# Mutations at the interface of a minibinder and a flavodoxin-like protein

A tryptophan on one of the target's helices marked a site that also took in neighbouring hydrophobic residues and two largely polar loops. The target was a flavodoxin-like domain-containing protein from Alphaproteobacteria, and the binder was a 64-residue minibinder that met it with two helices.

Target sequence: MKTLILFYSRTGTTETVADALAAELDATVARISCRKYDGGWFRYLLAGYDSVKGRLPKIEVPDLDFRSFDRIILGTPIWTSYPALPMRAFLSGKPDLPDHMSLFLTFGGHSPPEKAEEFLSDLLPGKLEARLNISQKAVDAGQISGPVAEFVRKLGDTH

Starting binder sequence: GFSEEEKERKIEILKKQIDFFKLPIRIDLAKSGLSEAEKKEIMQRARNFASDVLDAVEKELRKQ

This is the structural model for those sequences.
């Protein structure tokens, strides 16, 4: 199954999970970029303010034919209980996505993943095949191999 | 690296700056047509995110 891992990461937490998934899968890995939120804590506060206001940023999307993939795994941090704005900006463009979609979400200790997961599940085509919610604390501690292996196993169950 | 006193001063400045970031949100909500329940939910999301920002900065400072 031809797989794309497509993610946004501000400080590398989501990228670390994407890299761990890529080590277990034969997948193309690509990133959505957003310069507006690069930088220190002020940019992180700005991300929160814009997230609450729903202000979508300019983004750079990889030049890929998304329909050429059998499935796409989307990865994003959670900002203010919803997906990070660069991922929301990408999806607001109504990209032509395949029916086989999966998610991984990274989150801080004060930002539970359930609303962001529901938001994405309602927005994406079809039923999500697999979901991974993993805390920044677990990523920082290097404690992701078990959850990643379980997620990959769930993808295999959908042969 | 920063001394412990410098780290504590930076954290206190950040806490004040977080309060400043929440003020425009409160003003916008006061002028909105949103319900009180919706306004409360939005402010709680803003407070929760600000706590995540503070945690990230404190962690980075204490690594040094």

All structures were modelled, and every statement about binding is a prediction drawn from those models, with nothing measured. Each mutant was made from and compared with the template, the best design at that point. Mutated positions always refer to the binder.

## Polar loops and the neighbouring helix

The first mutant combined D to G at position 28 with D to I at position 52. D28 had formed a salt bridge with target K53, while D52 had hydrogen-bonded to target S111 and the backbone of G109 and H110. The mutant ranked far lower and could not be placed reliably on the target. Losing either carboxylate could have been responsible.

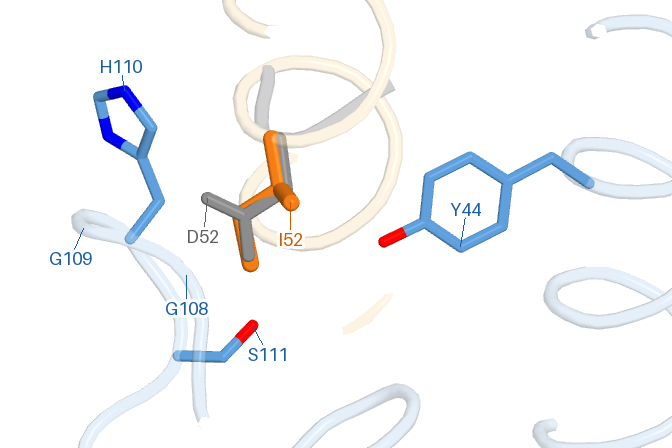
D to I at position 52, overlaid on the template's pose, with the old side chain in gray, the new one in orange and target Y44 and G108 to S111 in blue. The close-ups each come from a single predicted structure, whose polar contacts are dashed; the text goes by what most predictions agree on, which may be fewer bonds.

Q to F at position 17 came with R to T at position 45. Q17 had rested on target W41, and R45 had hydrogen-bonded to target T80 and lain against Y82. The pair was predicted to diminish binding sharply, leaving no dependable model of the complex. Threonine may have been too short to reach the loop.

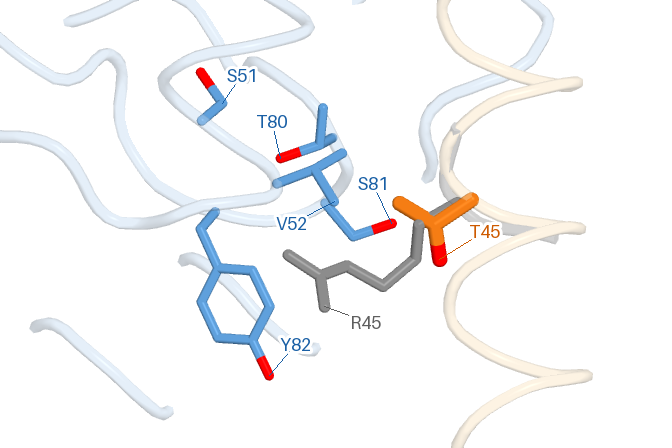
R to T at position 45, with target T80, S81 and Y82.

Q to E at position 17 was then made alone, altering the same neighbour of target W41. The ranking was essentially unchanged. Glutamate still touched the tryptophan, suggesting that this contact did not need the amide.

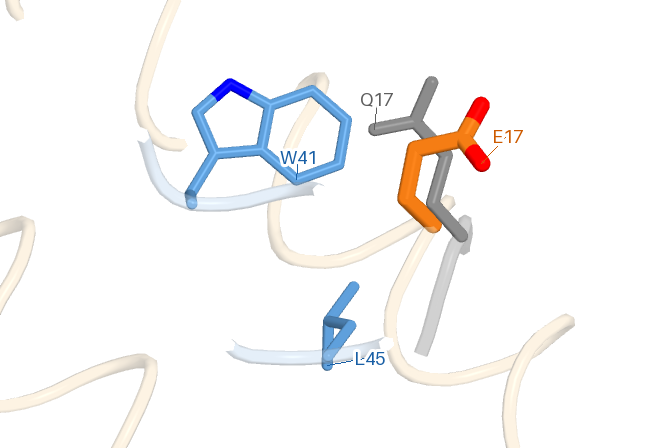
Q to E at position 17, with target W41 and L45.

Another mutant carried F to V at position 49 and V to H at position 57. F49 had sat among target Y44, G48, W79 and T80, and V57 against W41. It ranked far below the template, with no trustworthy binding geometry. Valine may have underfilled the pocket, although the more polar histidine could also have contributed.

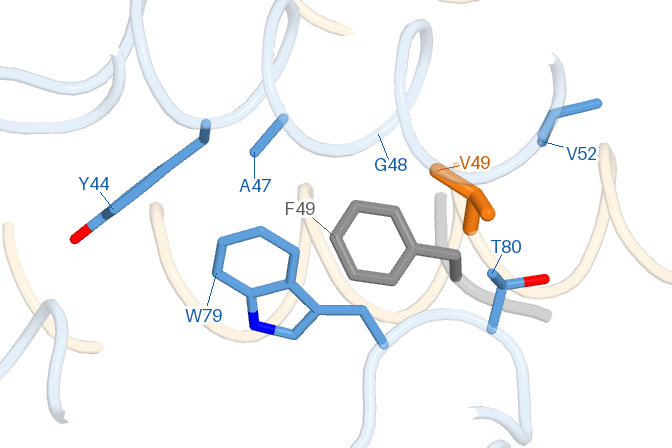
F to V at position 49, with target Y44, G48, W79 and T80.

R to T at position 45 recurred with N to Q at position 48, replacing residues that had contacted the target's T80 loop and H110, respectively. Predicted binding fell steeply, and the binder's placement was uncertain. The arginine, removed in both threonine mutants, was the likelier cause.

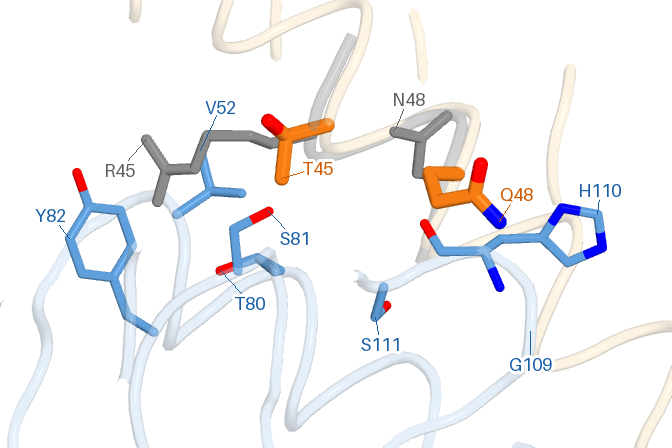
R to T at position 45 and N to Q at position 48, overlaid on the template's pose near target T80, Y82 and H110.

F to M at position 49 changed only the residue between target Y44 and W79. This mutant ranked far lower and gave no reliable complex. Because methionine is also hydrophobic, the pocket appeared to need the shape of a flat, rigid ring.

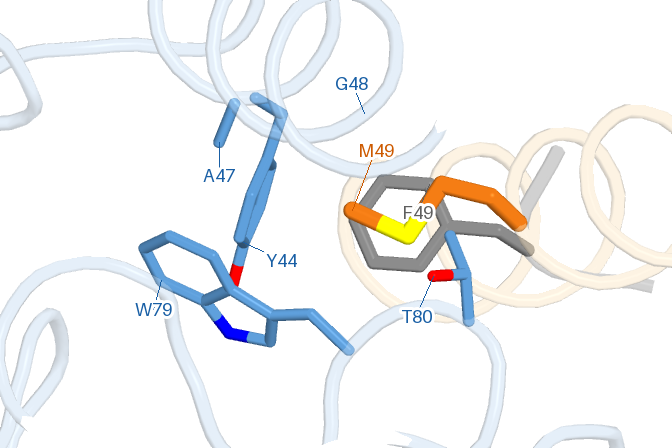
F to M at position 49, with target Y44, G48 and W79.

R to A at position 45 was paired with D to H at position 55. The original residues had hydrogen-bonded to target T80 and H110, respectively. The mutations were predicted to diminish binding greatly, and no new contacts could be assigned with confidence. This again fitted a need for the long, charged arginine, without isolating it.

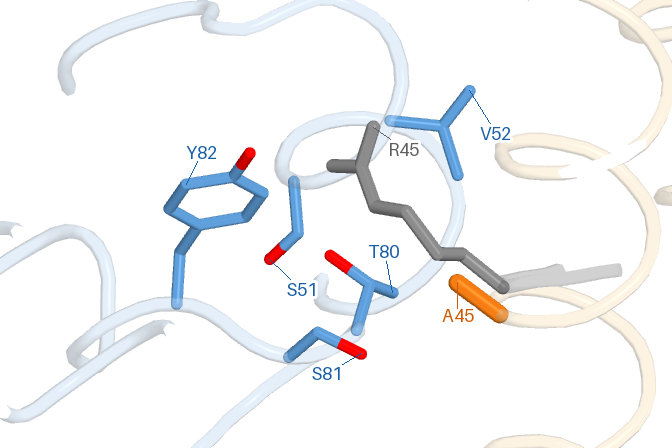
R to A at position 45, with target T80, S81 and Y82.

Q to M at position 17 and S to A at position 51 replaced binder residues lying against target W41 and H110, respectively. The mutant ranked higher and became the template. Both new residues kept those partners, while binder R45 shifted its packing from target T80 to S81. Less polar side chains may have suited the two rings, but their contributions could not be separated.

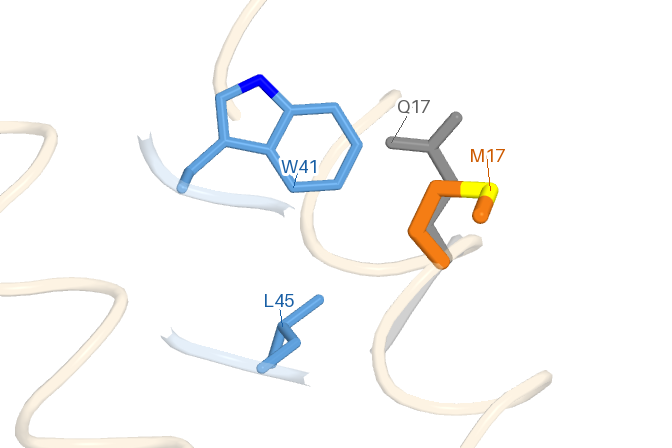
Q to M at position 17, with target W41 and L45.

On this template, R to E at position 45 and D to K at position 52 reversed two charges. R45 had bonded to the backbone of target T80, and D52 to the target's G109 to S111 loop. The mutant ranked far lower, without a credible bound arrangement. Swapping hydrogen-bond donors and acceptors probably mismatched one or both loops.

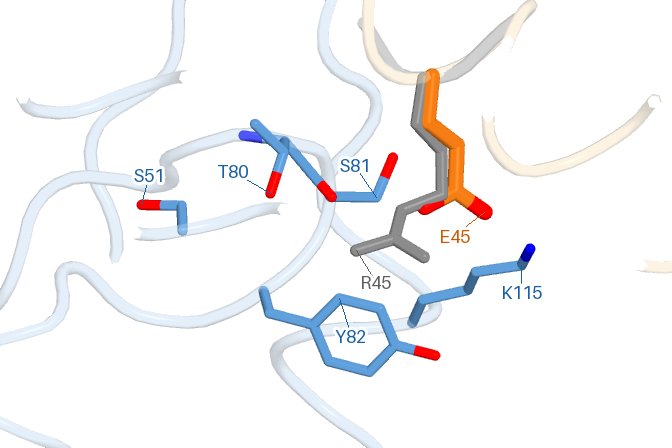
R to E at position 45, overlaid on the template's pose near target T80, Y82 and K115.

## The helical face from target W41 to V52

I to Y at position 25 accompanied V to M at position 57. I25 had touched target Y49 and V52, and V57 had touched W41. Predicted binding stayed about level, so the template was retained. The new tyrosine kept both partners and added hydrogen bonds to the target backbone at G48 and Y49, while methionine remained on W41. The added bonds brought no evident net benefit.

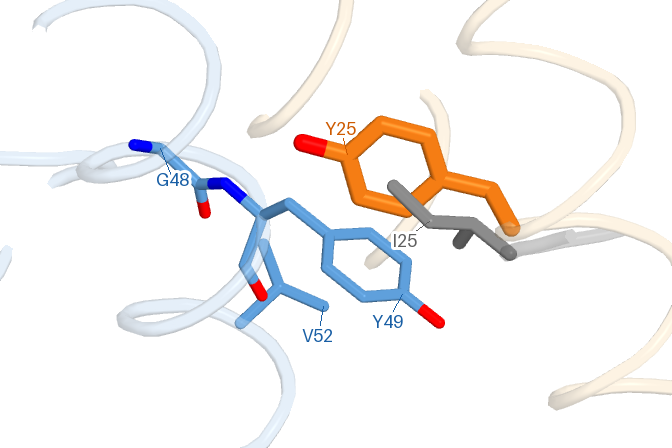
I to Y at position 25, with target G48, Y49 and V52.

V to F at position 57, made alone, enlarged a side chain facing target W41. It ranked about the same and was not kept. Phenylalanine met the tryptophan, but binder L14 and M17 lost contact with it, so gains and losses may have cancelled.

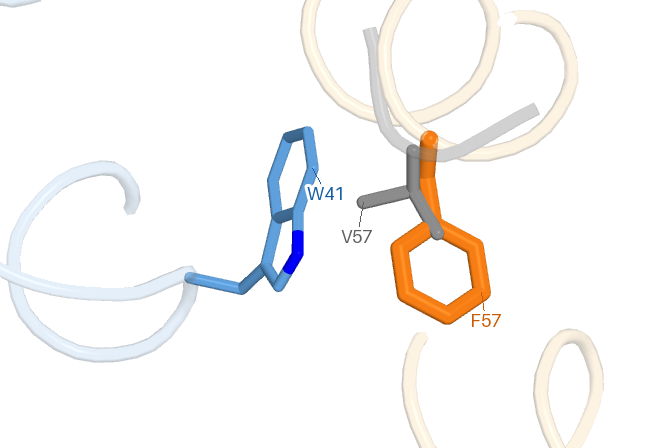
V to F at position 57, with target W41.

L to F at position 14 was next combined with V to F at position 57. L14 had contacted target W41 and L45, and V57 had contacted W41. Together they were predicted to boost binding, and both were carried forward. Both rings lay against W41, which binder M17 no longer touched. Farther along, binder D28 gained a hydrogen bond to target Y49, and binder I42 reached target V52. Since F57 alone had been neutral, F14 appeared to make the difference, either by itself or by enclosing the tryptophan jointly with F57.

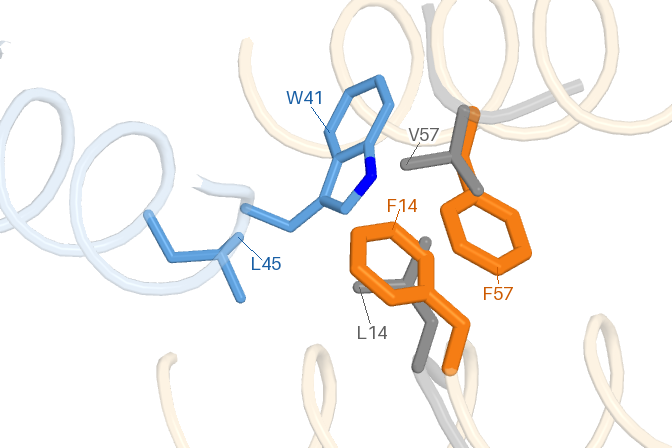
L to F at position 14 and V to F at position 57, with target W41 and L45.

P to A at position 24 changed a residue in the first helix that leaned on target Y49. The mutant ranked higher and took over as the template. Alanine preserved the contact, and binder D28 now also pressed against that tyrosine. Unlike proline, alanine can donate a backbone hydrogen bond, so a more regular helix was a plausible explanation.

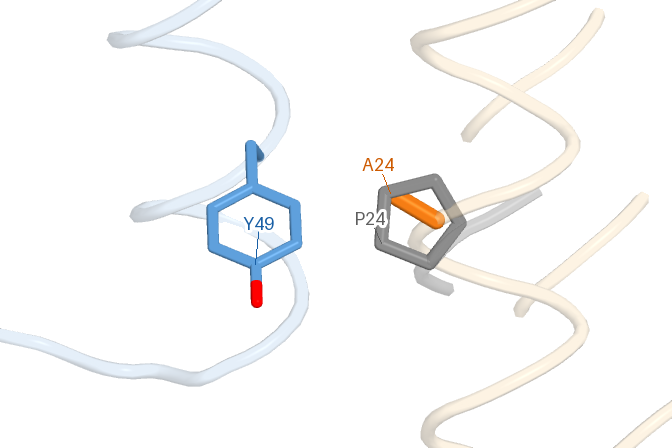
P to A at position 24, with target Y49.

## The central pocket and its margins

V to L at position 53 was made with D to Q at position 55. V53 had nestled among target W41, Y44 and L45, and D55 had hydrogen-bonded to H110. This combination ranked lower. Leucine kept the same neighbours, whereas glutamine only grazed target H110, which gained a hydrogen bond from binder D52. Either crowding by leucine or loss of the aspartate could have accounted for the decline.

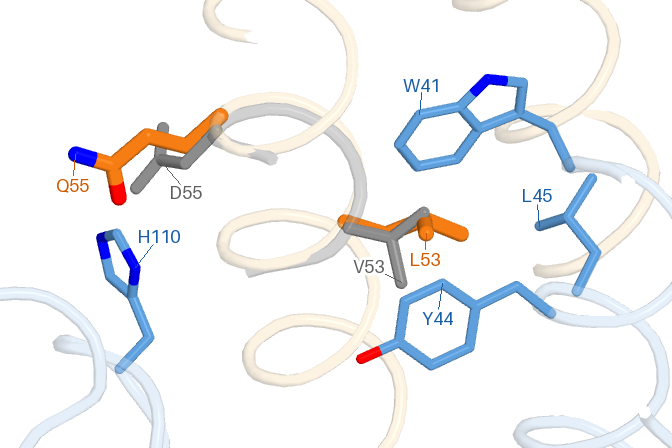
V to L at position 53 and D to Q at position 55, with target W41, Y44, L45 and H110.

F to Y at position 49 and E to A at position 60 altered the occupant of the target's Y44 and W79 pocket and a neighbour of W41. The mutant ranked alongside the template and was not adopted. Tyrosine held the pocket contacts and hydrogen-bonded to the backbone of target Y44 and G48, while alanine still touched W41. In contrast to valine and methionine, tyrosine preserved the ring, which probably explained why it was tolerated.

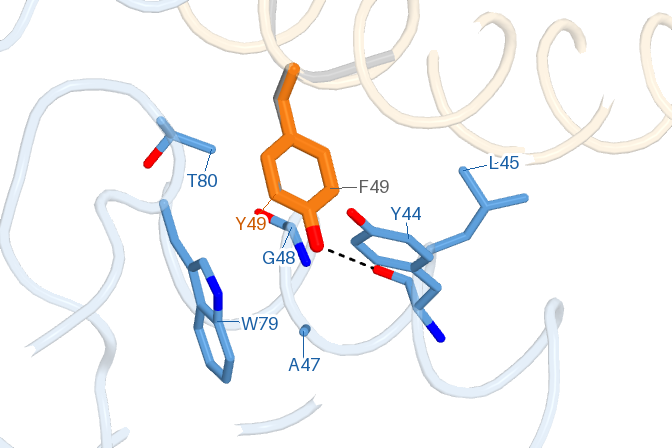
F to Y at position 49, with target Y44, G48, W79 and T80.

A to K at position 46 came with F to Y at position 57. A46 had only brushed target V52, and F57 had rested on W41. The pair was predicted to diminish binding. Both contacts persisted, but in the binder's first helix M17 left target L45 and F21 shifted from G48 toward F42 and L46. Added polarity near hydrophobic residues may have been costly, though the contacts did not single out either mutation.

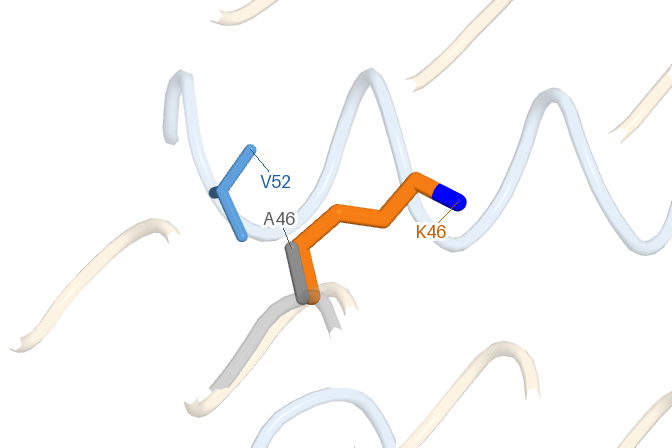
A to K at position 46, with target V52.

M to E at position 17 was joined by I to V at position 25. M17 had touched target L45, and I25 had spanned target Y49 and V52. Predicted binding changed little, and the template stood. Glutamate scarcely reached L45 and valine kept only V52, while binder N48 gained a hydrogen bond to the backbone of target H110. The lost contacts were apparently minor or compensated.

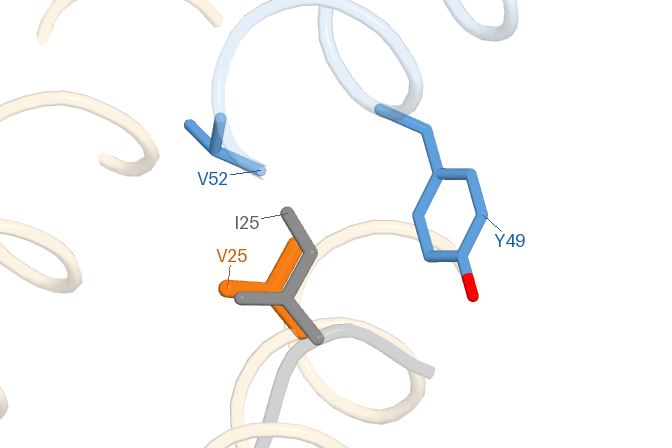
I to V at position 25, with target Y49 and V52.

## The interface as a whole

The best design was the template obtained with P to A at position 24. It carried F14, M17, A24, A51 and F57, ranked far higher than the starting binder and had a confidently predicted interface.

Final binder sequence: GFSEEEKERKIEIFKKMIDFFKLAIRIDLAKSGLSEAEKKEIMQRARNFAADVLDAFEKELRKQ

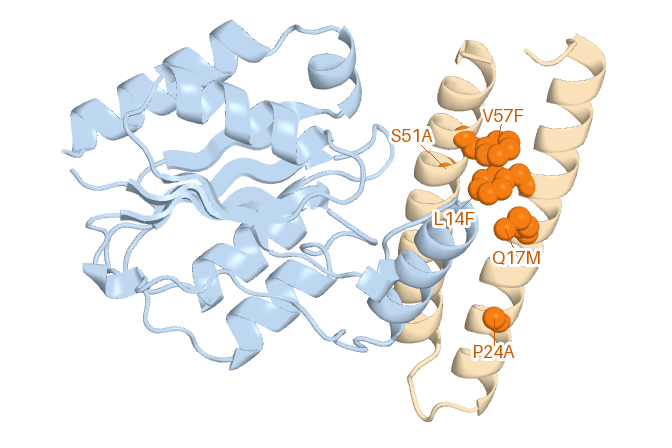
The final complex, with the target in pale blue, the binder in pale orange and side chains that differ from the start as orange spheres.

The predictions favored an aromatic ring at binder position 49, between target Y44 and W79, and phenylalanines together at positions 14 and 57 around target W41. They also favored alanine over proline at position 24. At the loops, they supported keeping binder R45 against target T80 and binder D52 against target G109 to S111: every mutant lacking either ranked far lower, although neither was mutated alone. Binder M17 and A51 helped as a pair, but glutamate was tolerated at position 17, as were tyrosine and valine at position 25.

The predictions argued against non-aromatic residues at position 49 and against removing or reversing the charges at positions 45 and 52. Less strongly, they disfavored binder L53 combined with Q55, and K46 combined with Y57.